The target is a CULT domain-containing protein from Gammaproteobacteria; the same kind of domain in human cereblon is where thalidomide binds. Every structure and every outcome described here is a model's prediction, not a laboratory measurement.

Target sequence: MDYLDKKPPSPPPDTVERWLPDLADPLTDTQAGPEVIDGEPQVRCRACLNQLTSSSELIPVEGVCQHFFTNPEGIGFDLQTYLRVPGVELGGSPTEYFSWFPGFAWQHAFCRRCHGQMGWYFSCDGEAGFFGLITDRLLLD

The binder is a nanobody, a single antibody domain that reaches its target mainly through three loops, CDR1, CDR2 and CDR3. Residues are numbered sequentially along each chain as shown, not by an antibody scheme.

Starting binder sequence: QVQLQESGGGLVQAGGSLRLSCAASGSPIKSYVVTWYRQAPGKQREWVATMFLLGKPNYASSVEGRFTLSRDNAKNTVYLQMNSLKPEDTAVYYCNLSDVWDRYWGQGTQVTVSS

In the starting model, all three loops touch the target. In CDR1, the binder's Lys30 forms a salt bridge with the target's Glu127, Ser31 hydrogen-bonds to the same residue, and Val33 rests against Leu83, Ala128 and Gly129. In CDR2, Phe52 sits among Ile59, Val61, Phe104, Gly129 and Phe130, while Leu53 and Leu54 lie along the loop around Cys124. Asn58 hydrogen-bonds to the target backbone at Glu62 and Gly63. In CDR3, Val100 meets Tyr121 and Phe131, Trp101 covers Leu90, and Arg103 pairs with Glu57 while lying close to Arg84, which carries the same charge.

## Step 1: L54N

Under L54N, the affinity of this binder is predicted to move downward. The starting design stays the best design so far. Leu54, in CDR2, lies against the target's Gly103 and Cys124, a small nonpolar contact between loops. Asn54 is not placed reliably by the model, so its new contacts cannot be read. The likely reason is polarity: asparagine gives up the greasy surface that leucine offers here.

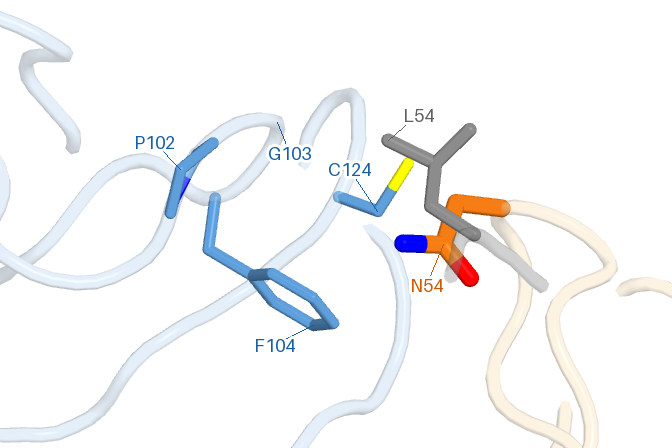
Close-up of L54N, with the old side chain in gray, the new one in orange, and the target's Pro102, Gly103, Phe104 and Cys124 in blue. Each close-up shows one of several predicted models, with close polar atoms joined by dashes; the text counts only contacts that most of the models share.

## Step 2: V100A

If I had to sum up V100A in a word, it'd be better, and the predicted gain is large. Ala100 is carried forward. Position 100 is in CDR3, facing the target's Tyr121 and Phe131. Alanine still touches both, and its backbone now hydrogen-bonds to the backbone of Val85. Elsewhere, Asn58 loses its contact with Pro60. The smaller side chain may let the loop settle closer to the target, which would fit the new backbone bond.

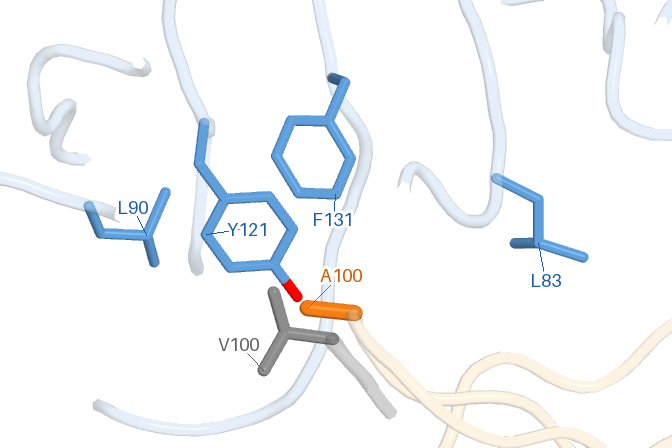
Close-up of V100A with the target's Leu83, Leu90, Tyr121 and Phe131.

## Step 3: N58V

Affinity class for N58V: compromised, and by a wide predicted margin. Asn58 stays. From CDR2, its side chain hydrogen-bonds to the target backbone at Glu62 and Gly63. Val58 has no dependable placement in the model. Valine's side chain cannot form hydrogen bonds, so losing that polar link is the probable cause.

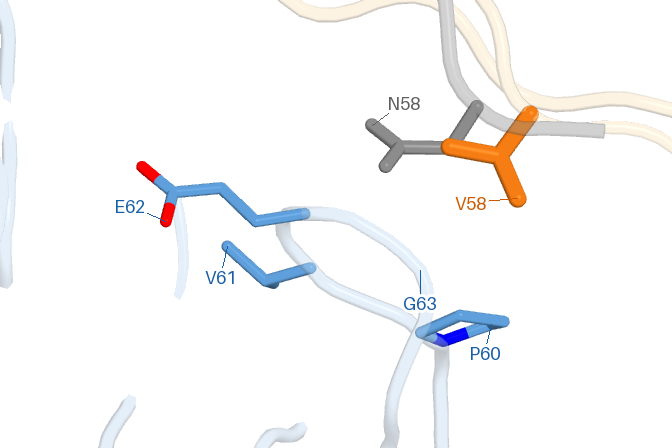
Close-up of N58V with the target's Pro60, Val61, Glu62 and Gly63.

## Step 4: R103Y

The R103Y variant's engagement with the target likely fades, and the predicted drop is large. Arg103 is retained. In the best design so far, this CDR3 residue forms salt bridges with Asp38 and Glu57 and also lies against Arg84. Tyr103 keeps only the contact with Arg84, although Asn58 regains Pro60 elsewhere. Tyrosine carries no positive charge to answer the target's acids, which probably outweighs that small gain.

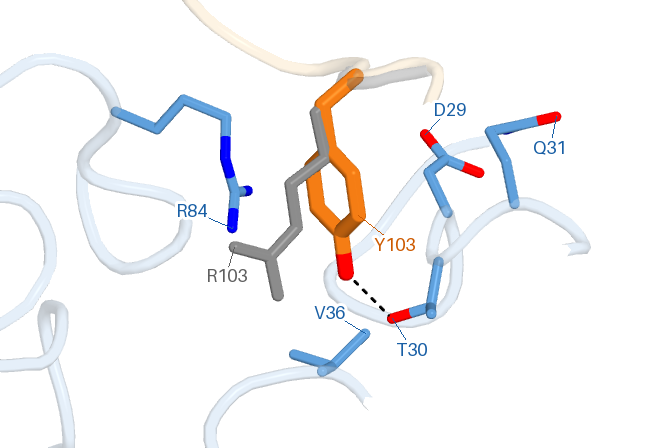
Close-up of R103Y, the old binder laid onto the new pose, with the target's Asp29, Thr30, Gln31, Val36 and Arg84.

## Step 5: T35Y

Under T35Y, the affinity of this binder is predicted to move sharply downward. Thr35 remains in place. It sits in CDR1 and makes only a glancing contact with the target's Leu83. The model gives Tyr35 no trustworthy position. Tyrosine is much bulkier than threonine, so crowding is a reasonable suspicion, though the contacts cannot confirm it.

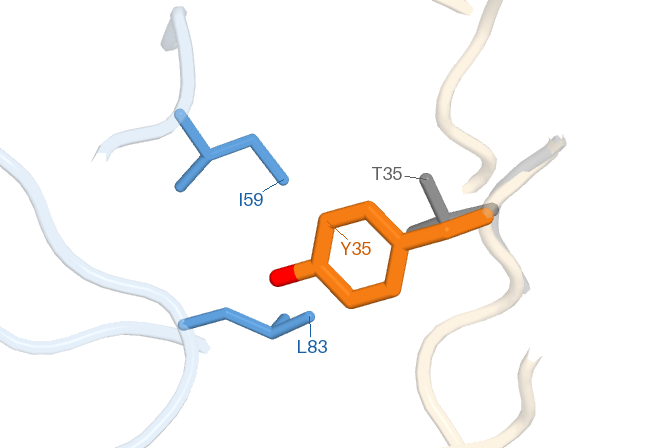
Close-up of T35Y, the variant laid onto the earlier design's pose, with the target's Ile59 and Leu83.

## Step 6: N58D

If I had to sum up N58D in a word, it'd be better, again as a prediction. Asp58 joins Ala100 in the best design so far. Its side chain keeps the hydrogen bond to the backbone of Glu62 but not the one to Gly63. Around it, Leu54 moves from Gly103 to Asp125, Arg103 gains packing against Glu57, Phe52 loses Val61, and Leu53 loses Cys124. Aspartate, unlike valine, can still hydrogen-bond here, but the contacts do not show why it should outrank asparagine.

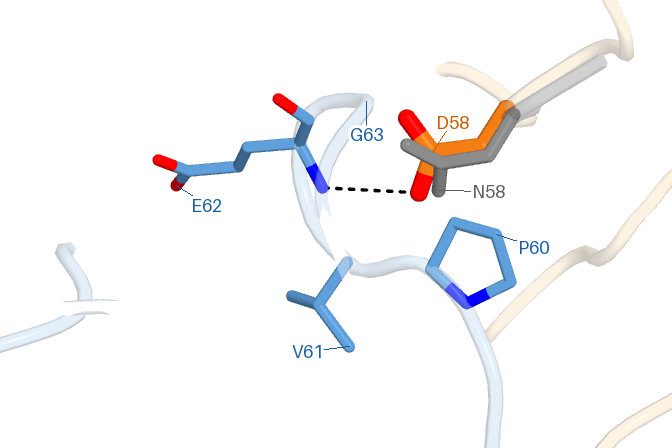
Close-up of N58D with the target's Pro60, Val61, Glu62 and Gly63.

## Step 7: D99T and R103D

Affinity class for D99T with R103D: compromised, with a large predicted loss. Neither replacement is kept. Both positions are in CDR3. Asp99 only grazes Leu83, Arg84 and Ala128, and Thr99 does the same. Asp103 exchanges partners: the salt bridge with Glu57 disappears, and one with Arg84 forms. It now sits near Glu57 with the same negative charge, a likely source of repulsion. Phe52 regains Val61, and Leu54 trades Asp125 for Gly103. Because the two changes came together, this step alone cannot divide the blame.

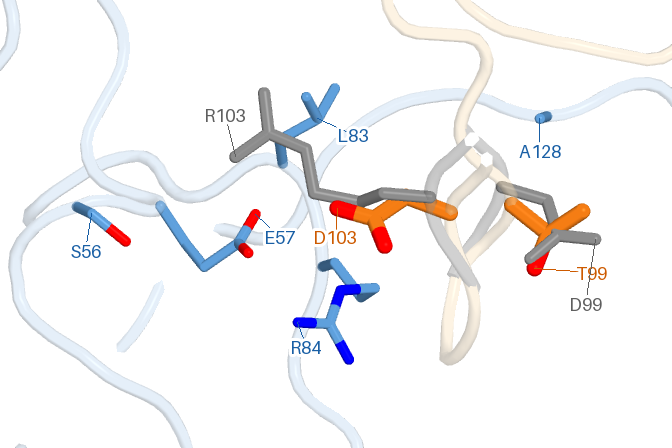
Close-up of R103D and D99T with the target's Ser56, Glu57, Leu83, Arg84 and Ala128.

## Step 8: P57A

The P57A variant's engagement with the target likely fades, by a large predicted margin. Pro57 stays. This CDR2 residue has no lasting contact with the target, and neither does Ala57. Nearby, Leu53 gains Cys124, while Leu54 gains Gly103 and loses Asp125. These contacts do not account for so large a drop. Proline is the more rigid residue, so a change in the loop's shape is possible, but that remains a guess.

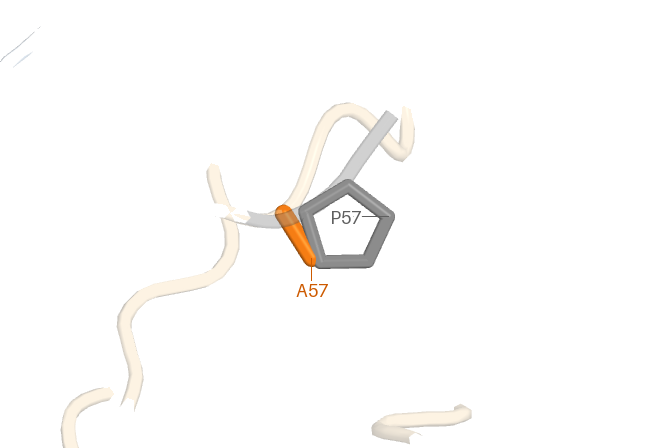
Close-up of P57A, where no target residue is close enough to be drawn.

## Step 9: D99T

Under D99T, the affinity of this binder is predicted to move downward. Asp99 remains. Before and after, residue 99 only brushes Leu83, Arg84 and Ala128. Other contacts even increase: Ser31 gains a backbone-to-backbone hydrogen bond with Ala128, Phe52 reaches Val61, and Asp58 adds the backbone of Gly63, against the loss of Leu54's contact with Asp125. Threonine removes a negative charge near the positive Arg84, which may matter more than the contact list suggests.

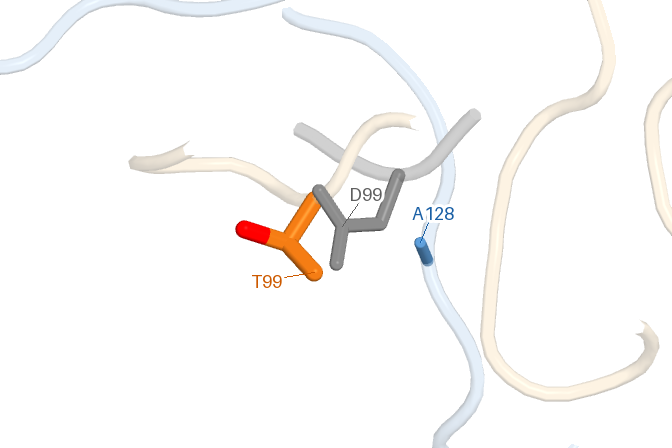
Close-up of D99T with the target's Ala128.

## Step 10: R103D

If I had to sum up R103D in a word, it'd be worse, and the predicted loss is large. Arg103 is kept. Alone, the replacement repeats the exchange seen in step 7: the salt bridge with Glu57 gives way to one with Arg84, leaving Asp103 close to Glu57. The binder also shifts on the target, and Leu54 loses Asp125. Like charges facing each other at Glu57 are the likely problem, and the new pairing with Arg84 does not appear to compensate.

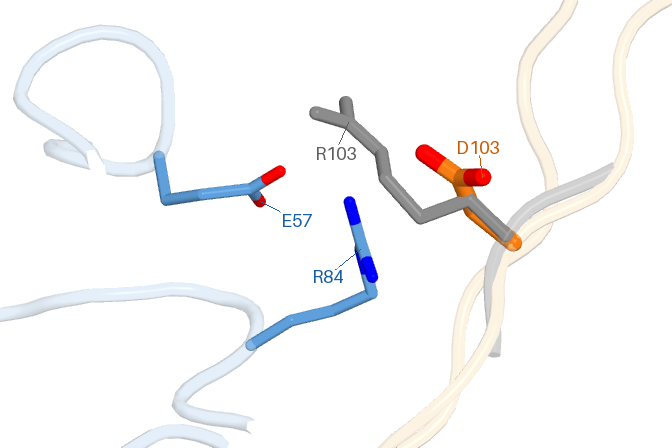
Close-up of R103D, the old binder laid onto the new pose, with the target's Glu57 and Arg84.

## Step 11: L53P

Affinity class for L53P: compromised, according to the prediction. Leu53 stays in the best design so far. In CDR2, it rests against Asp125 and Glu127. Pro53 keeps Glu127 and exchanges Asp125 for Ala128, while Asp58 gains a hydrogen bond to the backbone of Gly63. On contacts alone, this looks like an even trade, so the listed interactions do not explain the decline.

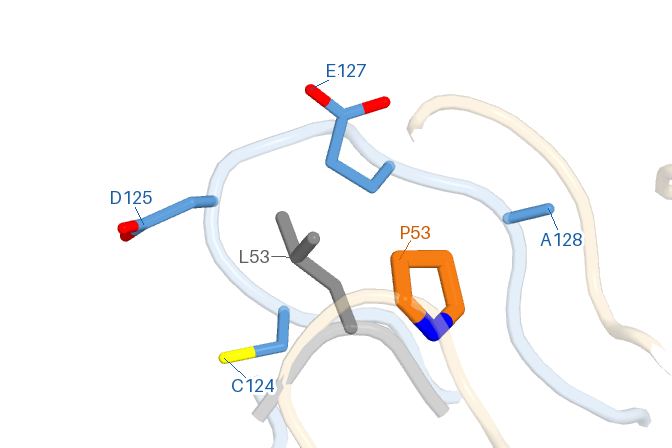
Close-up of L53P with the target's Cys124, Asp125, Glu127 and Ala128.

## Step 12: L54N and R103D

The engagement of the variant with L54N and R103D likely fades, with a large predicted drop. Both original residues are retained. Leu54 had been touching Cys124 and Asp125, and Arg103 had been paired with Glu57. The model settles neither new side chain. Losing the positive charge opposite Glu57 probably contributes, since R103D alone also falls far, but the share due to L54N cannot be separated.

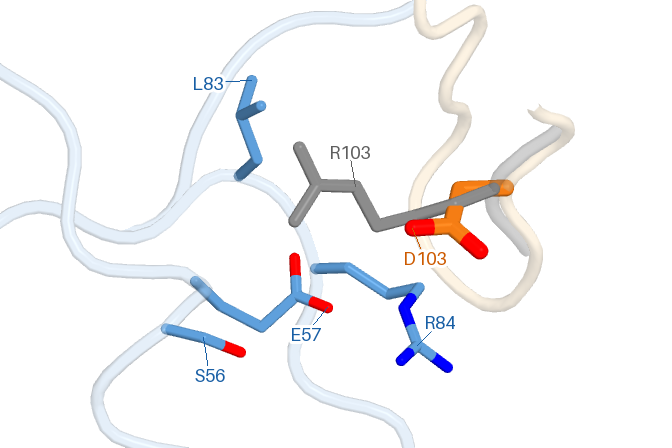
Close-up of R103D from this pair, the variant laid onto the earlier design's pose, with the target's Ser56, Glu57, Leu83 and Arg84.

## Step 13: W101D

Under W101D, the affinity of this binder is predicted to move far downward. Trp101 stays. From CDR3, its broad side chain covers Val85, Pro86, Val88, Leu90 and Phe131, while its backbone hydrogen-bonds to Arg84. Asp101 keeps the backbone bond but loses all of that packing. A small charged group is a poor substitute for a large aromatic one on a greasy surface, and scattered gains by Phe52, Leu54 and Asp58 seem unable to make up for it.

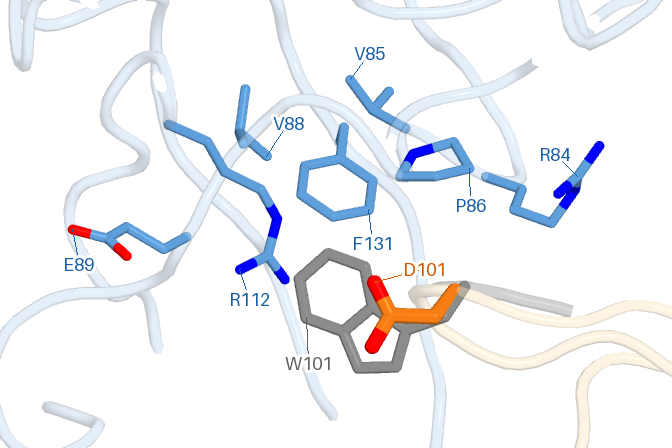
Close-up of W101D with the target's Arg84, Val85, Pro86, Val88, Glu89, Arg112 and Phe131.

## Step 14: L53P and L54N

If I had to sum up L53P with L54N in a word, it'd be better, as predicted. Both are carried forward. Pro53 touches Cys124, Glu127 and Ala128, and Asn54 keeps Cys124 while letting go of Asp125. Around them, the backbone of Ser31 bonds to that of Ala128, Lys56 forms a salt bridge with Glu62, and Asp58 packs against Glu62; Phe52 loses Gly129. The new salt bridge may help. L53P alone ranked worse, so the gain depends on having Asn54 beside Pro53.

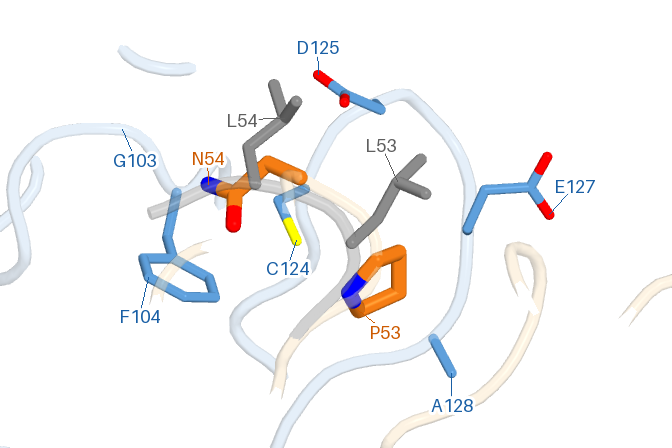
Close-up of L53P and L54N with the target's Gly103, Phe104, Cys124, Asp125, Glu127 and Ala128.

## Step 15: Y32D

Affinity class for Y32D: compromised, by prediction. Tyr32 remains. This CDR1 residue only skims the target's Ala128, and Asp32 does likewise, so the contacts give no clear reason. One possibility is that a new negative charge is unwelcome near the target's acidic Asp125 and Glu127.

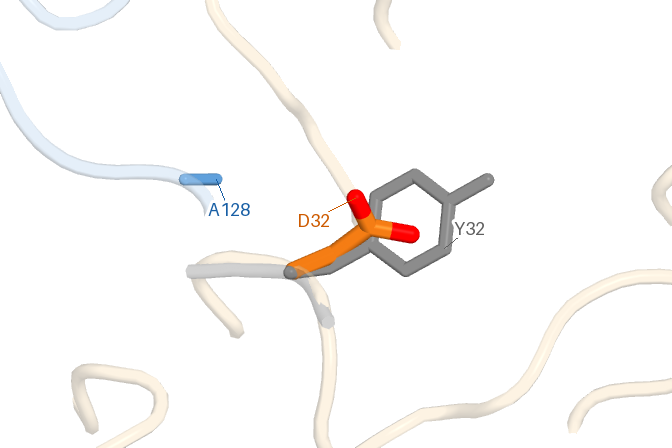
Close-up of Y32D with the target's Ala128.

## The final design

The best design overall is the one from step 14, carrying V100A, N58D, L53P and L54N. It is predicted to be far better than the starting design.

Final binder sequence: QVQLQESGGGLVQAGGSLRLSCAASGSPIKSYVVTWYRQAPGKQREWVATMFPNGKPDYASSVEGRFTLSRDNAKNTVYLQMNSLKPEDTAVYYCNLSDAWDRYWGQGTQVTVSS

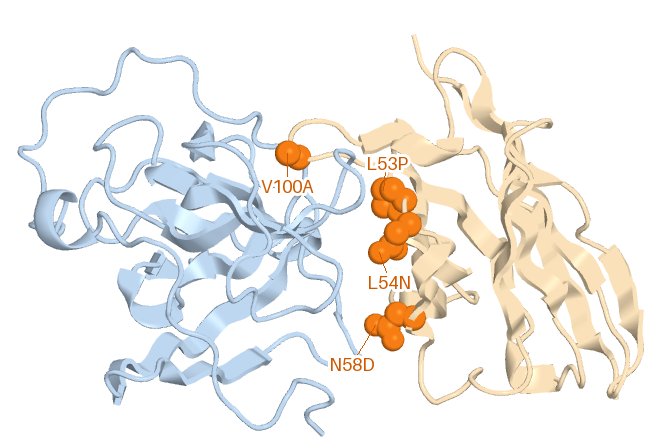
The whole final complex, with the target in pale blue, the binder in pale orange, and the side chains that differ from the start shown as orange spheres.

## What this target wants from a binder

The predictions favor a CDR3 that combines a large aromatic, a small residue and a positive charge. Trp101 covers the greasy patch from Val85 to Leu90 and Phe131, and aspartate cannot replace it. Beside it, alanine at 100 is preferred to valine. Arginine at 103 answers Glu57; both tyrosine and aspartate there cost a great deal, so avoid losing or reversing that charge. Asp99 is favored over threonine, perhaps because of nearby Arg84.

In CDR2, position 58 needs a side chain that can hydrogen-bond to the backbone around Glu62: aspartate ranks above asparagine, and valine far below. Positions 53 and 54 are best treated together. Proline at 53 is favored only with asparagine at 54, and asparagine at 54 ranked worse in the starting design, where Leu53 was still present.

Thr35, Pro57 and Tyr32 touch the target little or not at all, yet the replacements tried there were all predicted to hurt, so a sparse contact list is no license to change a residue. Acidic residues deserve particular care: aspartate is favored at 58 but disfavored at 32, 101 and 103. Lys30, Val33, Phe52 and Lys56 were never varied, so their contacts suggest a role without testing it.